The target was the HPt domain-containing protein from Achromobacter, or possibly a single domain of it.

Target sequence: MEVLRRELLAKVGNDPDIAAELARSLDQNHREDVDDLLLAIKQERWAEVKRYAHRILNTAQLLGCGALVELCLRVEGLLAEDGGQARAKLLEDYVPVVQNLSAILERVRRTF

Starting sequence of the 89-residue minibinder: SKLTIAEIILISKELNRKGKIAKAVTVLVINLAENAGTIDVEEVKKAIEKYKGESTKSEFIDEMVEYLKKYNDPFLLQAVLVLKKLKRE

Predicted structure:
């Protein structure tokens, strides 16, 4: 957690009040994105899935979570291909990872 | 390869300190919009031009904050929060 806290501080010029506000907003916005993503996957609304997946990628990039960034990039590649098999793979492989990011954001928020 | 986000923020804060608020906003907002990857940067440039000419510093920043909040993008959220700090300085 200390590495992620320090990286978030750097993203706002080492201003702890702004970093705390960013951590809270990222946590809240990501939870909303995950809820909307799950609904879009289940309803096979692939344009919406792409949009939410890209915002989640940007959250992972902002935090500097390299392993999560790599997985999010693979998901965007999957969504660019034939989508017929995508629903099951997304529910099995991707959704648990984005839910783990929710837990990471909560822990980072609590460090402030 | 390019300027880091920390460097972008330091440059924008320095420009703001020198009274060059339109440049400070442009450096900050355009670079973060480019990182977002789905934002039409030319539309963002048009918004900057629209608000910089008709407002005080405080009104310019408030208009930019409201404009950027509509995207719900993490990088633009970062820009919004930095703009709020520049407004107070």
């Amino acid at each position: 957690m200390e590495v992620l806290r320090r990286e978030l501080l750097a993203k706002v010029g080492n201003d702890p009040d702004i970093a705390a506000e960013l951590a809270r907003s990222l946590d809240q916005n990501h939870r909303e994105d995950v809820d909307d993503l799950l609904l879009a996957i289940k309803q096979e609304r692939w344009a919406e899935v792409k949009r939410y997946a890209h915002r989640i990628l940007n959250t992972a990039q902002l935090l500097g979570c390299g392993a999560l960034v790599e997985l999010c990039l693979r998901v965007e590649g999957l969504l660019a291909e034939d989508g017929g098999q995508a629903r099951a793979k997304l529910l099995e492989d991707y959704v648990p990872v984005v839910q783990n990011l929710s837990a990471i954001l909560e822990r980072v928020r609590r460090t402030f | 390869s390019k300027l880091t986000i920390a460097e972008i923020i330091l440059i924008s804060k320095e420009l703001n300190r020198k009274g060059k608020i339109a440049k400070a906003v442009t450096v900050l907002v355009i670079n973060l919009a480019e990182n977002a990857g789905t934002i039409d940067v030319e539309e963002v440039k048009k918004a900057i031009e629209k608000y910089k000419g008709e407002s005080t510093k405080s009104e310019f920043i408030d208009e930019m904050v409201e404009y950027l909040k509509k995207y719900n993008d993490p990088f633009l959220l970062q820009a919004v929060l930095v703009l709020k700090k520049l407004k107070r300085e």

The site was mostly helical. One side comprised target K11 and V12, a loop carrying G13 and D15, and a helix presenting I18, E21, L22, S25, L26 and N29. The other comprised target H54, R55, N58, T59, Q61 and L62. The binder met this surface with helices 1 and 5, the end of helix 2 and adjoining loops. All structures and binding outcomes here came from computation, not experiment. Each mutant was built on and compared with the reference, the best design up to that point.

The first mutation, G37R, replaced a binder loop glycine that only grazed target H54. Predicted binding was greatly reduced. The mutant could not be placed reliably on the target, so its contacts gave no explanation. The loop may have lacked room for arginine, or needed a backbone shape that glycine adopts more easily.

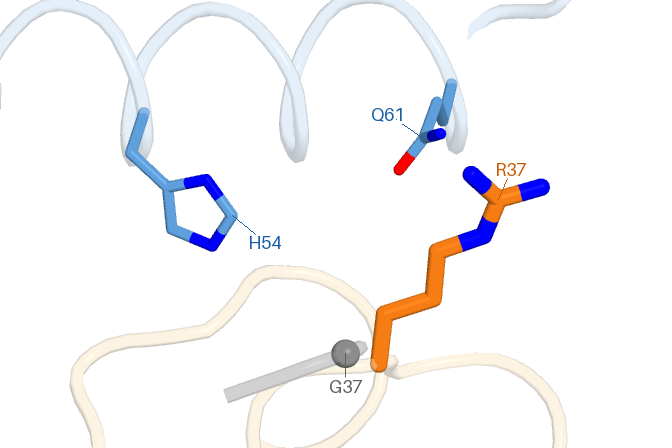
Binder G37R with target H54 and Q61, showing the old side chain in gray, the new one in orange and target residues in blue. Dashes in these pictures mark polar contacts in a single prediction; the text goes by what most predictions agree on, which may be fewer bonds.

In binder helix 5, Q78K changed a glutamine that hydrogen-bonded to the backbone of target K11 and lay against K11 and L62. The mutant was a far poorer predicted binder, and the starting design remained the reference. No trustworthy binding mode emerged. Lysine probably put a positive charge into a partly buried position better suited to a neutral amide.

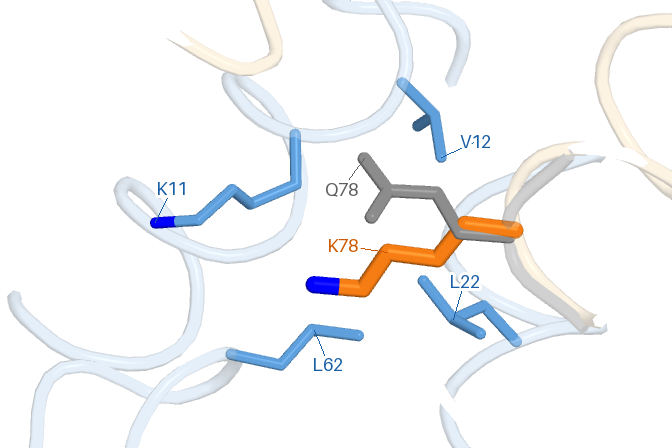
Binder Q78K, laid onto the earlier design's pose, with target K11, V12, L22 and L62.

N72K altered the binder loop leading into helix 5, where asparagine rested against target R55. The modelled interface improved greatly, and this mutant became the reference. K72 kept that contact and added a backbone hydrogen bond to R55, while binder I9 lost contact with target V12. Because lysine and arginine carry the same charge, direct attraction was an unlikely cause. A better-seated loop seemed more plausible.

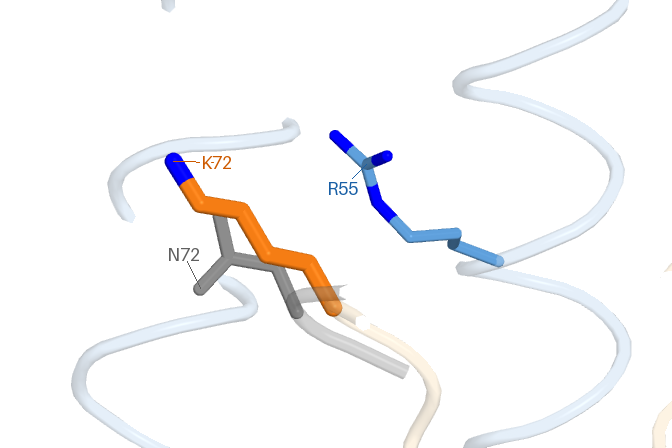
Binder N72K beside target R55.

In binder helix 1, I9V shortened an isoleucine that touched target K11. Predicted binding was improved, and V9 was carried forward. The valine lay against target V12 instead, binder K13 gained a hydrogen bond to the backbone of target G13, and binder Q78 stopped packing against K11. A smaller hydrophobic side chain may have let helix 1 settle closer to the target loop.

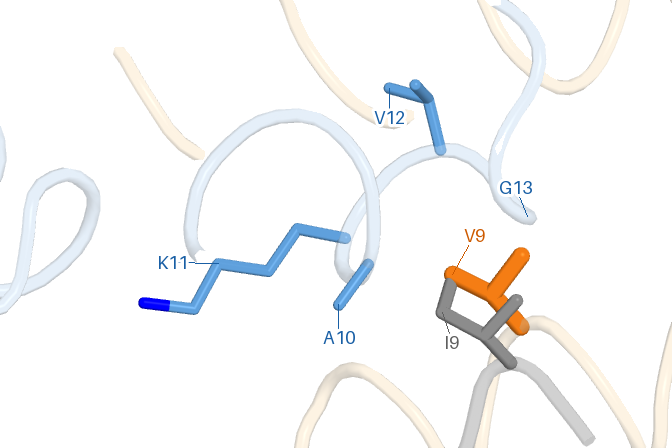
Binder I9V with target A10, K11, V12 and G13.

D73E lengthened a binder loop aspartate that hydrogen-bonded to target N58. Predicted binding was essentially unchanged, so the reference kept D73. The glutamate made only a glancing contact with target R55, and the hydrogen bonds to N58 from both this position and the backbone of binder A36 disappeared. The retained negative charge, close to R55, may have mattered more than those bonds.

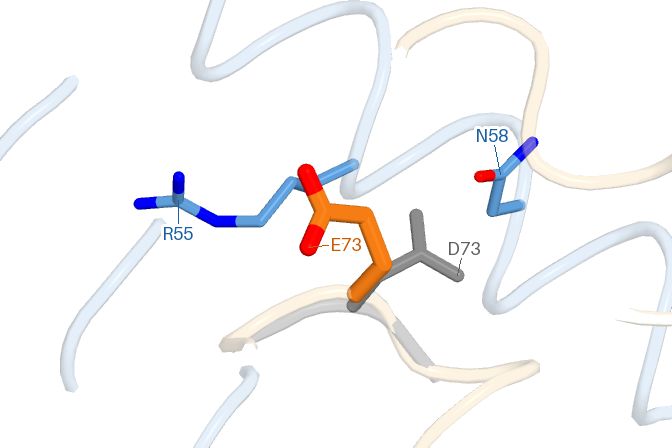
Binder D73E with target R55 and N58.

At the start of binder helix 5, P74L replaced a proline nestled against target N58 and T59. The mutation was predicted to be severely damaging and was dropped. The binder's position became too uncertain for new contacts to be assigned. Proline is compact and suits the first turn of a helix, so leucine may have both crowded the target and loosened the local backbone.

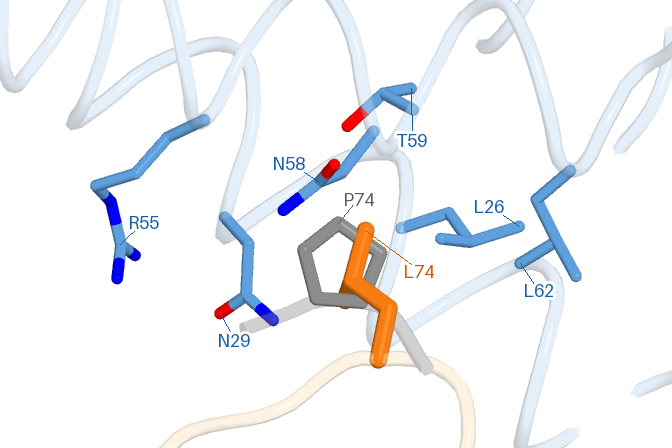
Binder P74L among target L26, N29, R55, N58, T59 and L62.

D73S put a small, neutral side chain in place of the binder aspartate bonded to target N58. This gave a poorer predicted binder, and D73 stayed. Serine scarcely reached N58, and binder A36 lost its backbone bond to that residue, although binder Q78 regained packing against target K11. Glutamate had given up the same hydrogen bonds at no evident cost, which suggested that negative charge was the useful property here.

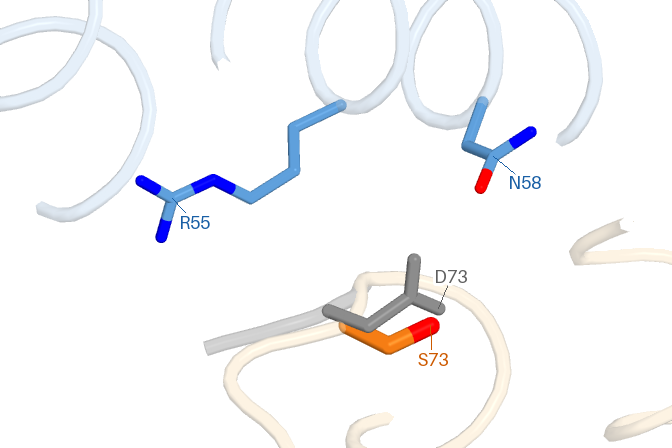
Binder D73S with target R55 and N58.

V9Y introduced an aromatic ring where the binder valine touched target V12. The modelled interface deteriorated, leaving the reference as it was. Tyrosine reached both V12 and G13 of the target, and binder Q78 again packed against K11, but the hydrogen bond from binder K13 to G13 was lost. The ring probably held helix 1 away from its preferred position despite the added contact.

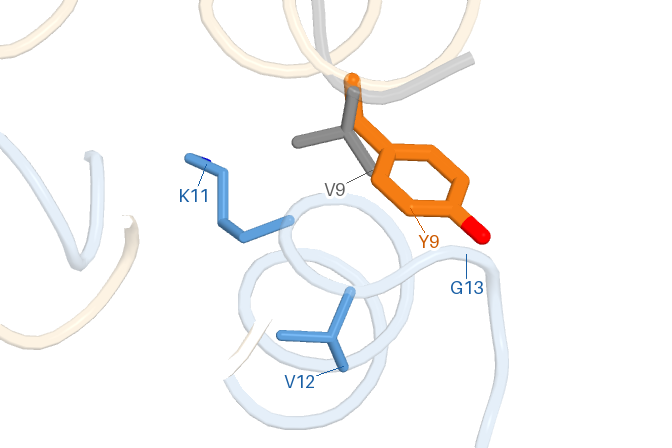
Binder V9Y with target K11, V12 and G13.

One turn earlier in binder helix 1, I5L changed the branching of a side chain that leaned on target K11. The mutation was predicted to be advantageous and entered the reference. Leucine kept K11 and also reached target L62. In binder helix 5, K84 formed a salt bridge with target E21, R88 formed one with target D15, and K85 touched target G13. Leucine's shape may have allowed a small shift of the whole binder that brought these distant pairs together.

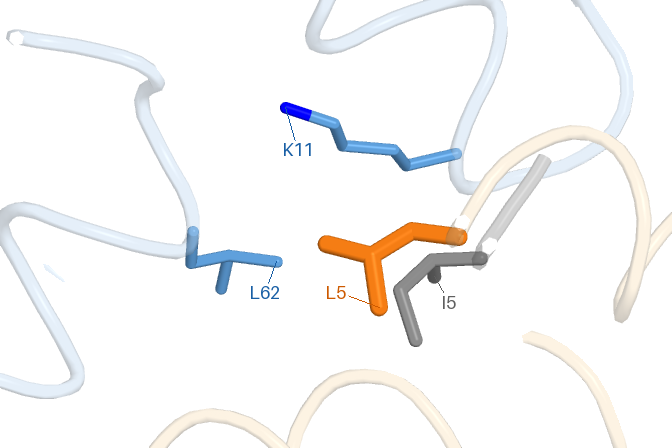
Binder I5L with target K11 and L62.

L5E made this binder position acidic, replacing the leucine that contacted target K11 and L62. Predicted binding was sharply reduced, and the mutant was set aside. Glutamate found no lasting partner on the target. Binder A6 lost contact with target A10, binder V9 with target K11, and binder A36 lost its backbone bond to target H54, although binder Q78 gained packing against K11. The position apparently needed nonpolar contact, perhaps with the hydrocarbon stem of K11, more than an opposite charge.

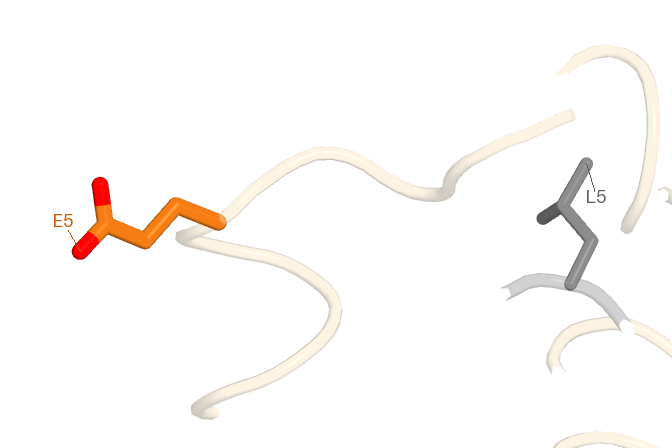
Binder L5E, with the old binder laid onto the new pose and no target residue near enough to draw.

L5Y exchanged the same leucine, next to target K11 and L62, for tyrosine. The result was a poorer predicted binder, so L5 was retained. Y5 still touched K11 but no longer L62, and binder Q78 picked up packing against K11. The ring likely preserved some nonpolar contact while fitting less well than leucine, consistent with a smaller penalty than for glutamate.

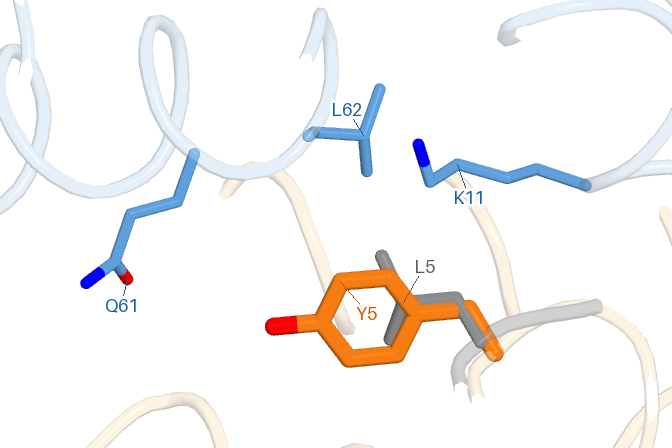
Binder L5Y with target K11, Q61 and L62.

At the end of binder helix 2, A36T enlarged an alanine whose backbone hydrogen-bonded to target H54 and N58. The mutation was predicted to be tolerated, with no clear gain, and was not carried forward. Threonine made the same bonds, although the salt bridge between binder K84 and target E21 was lost. Since this position acted through its main chain, the side-chain swap probably mattered little.

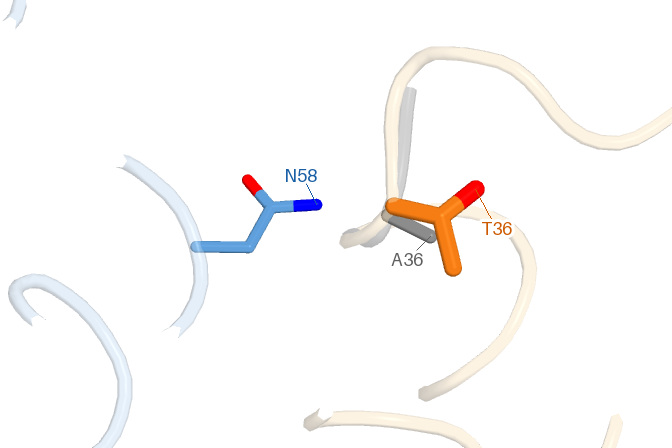
Binder A36T beside target N58.

The next mutant combined S58K and L81A. Binder S58, in helix 4, had no persistent contact with the target, while binder L81, in helix 5, lay against target E21 and L22. Predicted binding was improved, and both mutations joined the reference. K58 likewise found no stable partner, and A81 still touched E21 and L22.

Binder helix 1 rearranged its contacts. A6 formed a backbone-to-backbone hydrogen bond with target K11, V9 moved from target K11 to V12, and L10 met target G13. Meanwhile, binder L5 lost target L62 and binder A6 lost target A10. The smaller residue at position 81 might have let the binder sit closer, but neither mutation was tested alone, so neither could be given the credit.

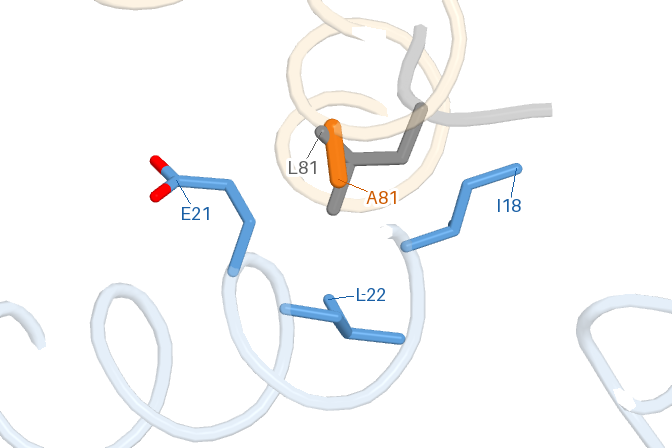
Binder L81A with target I18, E21 and L22.

L5Q placed a neutral polar side chain at binder position 5, where leucine now touched only target K11. The modelled interface deteriorated badly, and the reference was kept. Glutamine merely brushed target L62. The backbone bond between binder A6 and K11 disappeared, as did the contact between binder Q78 and target V12. Taken with L5E, this suggested that losing hydrophobic character was costly here even without an added charge.

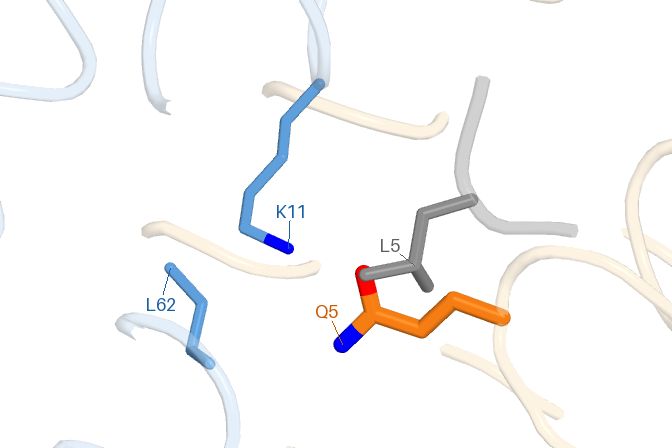
Binder L5Q with target K11 and L62.

V9M substituted a long, flexible side chain for the binder valine resting on target V12. The mutant was a much poorer predicted binder and was not kept. Methionine still touched V12, but binder A6 lost its backbone bond to target K11, binder L10 left target G13, and binder K72 lost a hydrogen bond to target N29. As with isoleucine and tyrosine, a side chain larger than valine seemed to disturb the seating of helix 1, although size alone did not explain the severity.

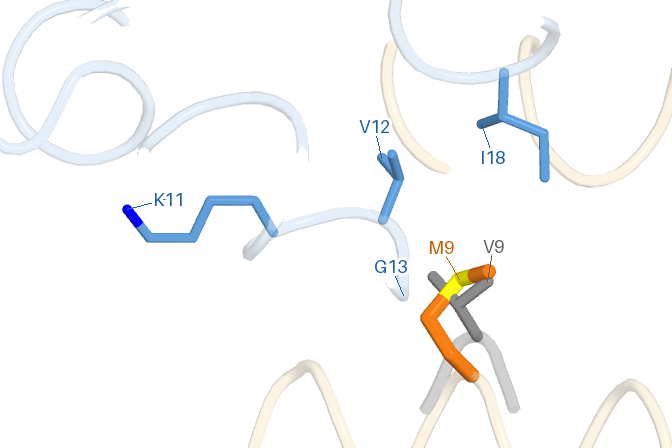
Binder V9M with target K11, V12, G13 and I18.

In binder helix 4, Y71E replaced a tyrosine that had only marginal contact with target R55. The mutation was predicted to be highly damaging, and Y71 stayed. Glutamate was equally peripheral to R55, but neighbouring binder K72 lost its hydrogen bond to target N29 and its salt bridge with target D33. Binder L10 also lost target G13. Tyrosine may have supported the loop from within the binder, or the new acid may have drawn K72 away from its partners.

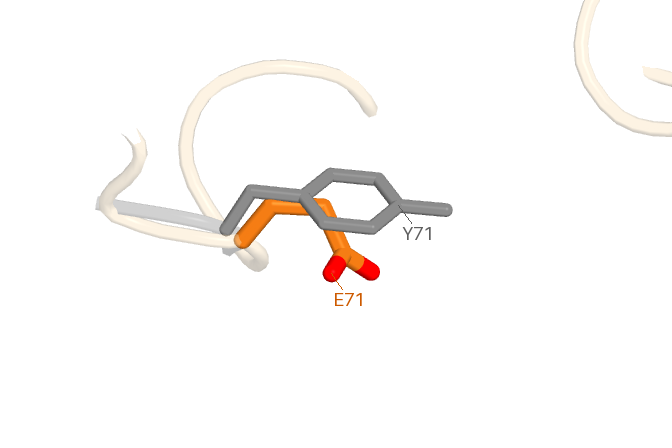
Binder Y71E, with no target residue near enough to draw.

The best design overall carried I5L, I9V, S58K, N72K and L81A. It was a far better predicted binder than the starting design, and its interface was modelled with confidence.

Final sequence: SKLTLAEIVLISKELNRKGKIAKAVTVLVINLAENAGTIDVEEVKKAIEKYKGESTKKEFIDEMVEYLKKYKDPFLLQAVAVLKKLKRE

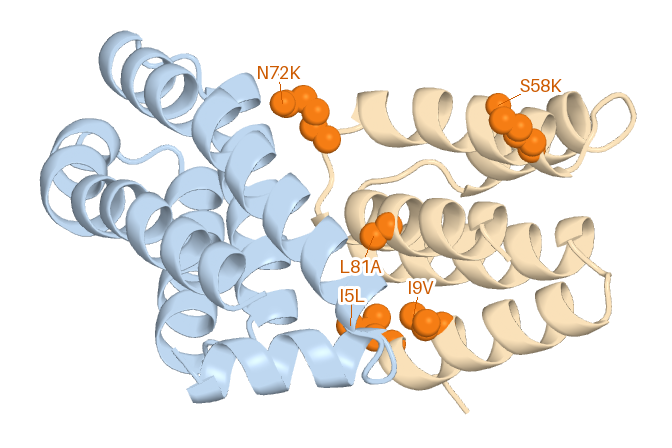
The whole final complex, with the target in pale blue, the binder in pale orange and side chains that differ from the start as orange spheres.

Against this target, the predictions favored a close-fitting centre on binder helix 5. P74 and F75 covered the target patch formed by L26, R55, N58, T59 and L62, while L77 met target S25 and N29. The neutral amide of Q78 bonded to the backbone of target K11, and A81 and V82 lay against target I18, E21 and L22. Alanine at position 81 was supported only in combination with K58. On binder helix 1, the preference was for aliphatic side chains of particular sizes: leucine at position 5 beside target K11, and compact valine at position 9 beside target V12.

Around this centre, the favored design paired basic binder residues with target acids: K72 with E32 and D33, K84 with E21, and K13, K85 and R88 with the D15 and D17 patch. An acidic residue was preferred at binder position 73, while position 36 bonded to target H54 and N58 through its backbone and accepted alanine or threonine. The predictions argued against polar or aromatic residues at binder position 5, larger ones at position 9, and lysine at position 78. They also favored keeping binder G37, Y71 and P74, even though the first two hardly contacted the target.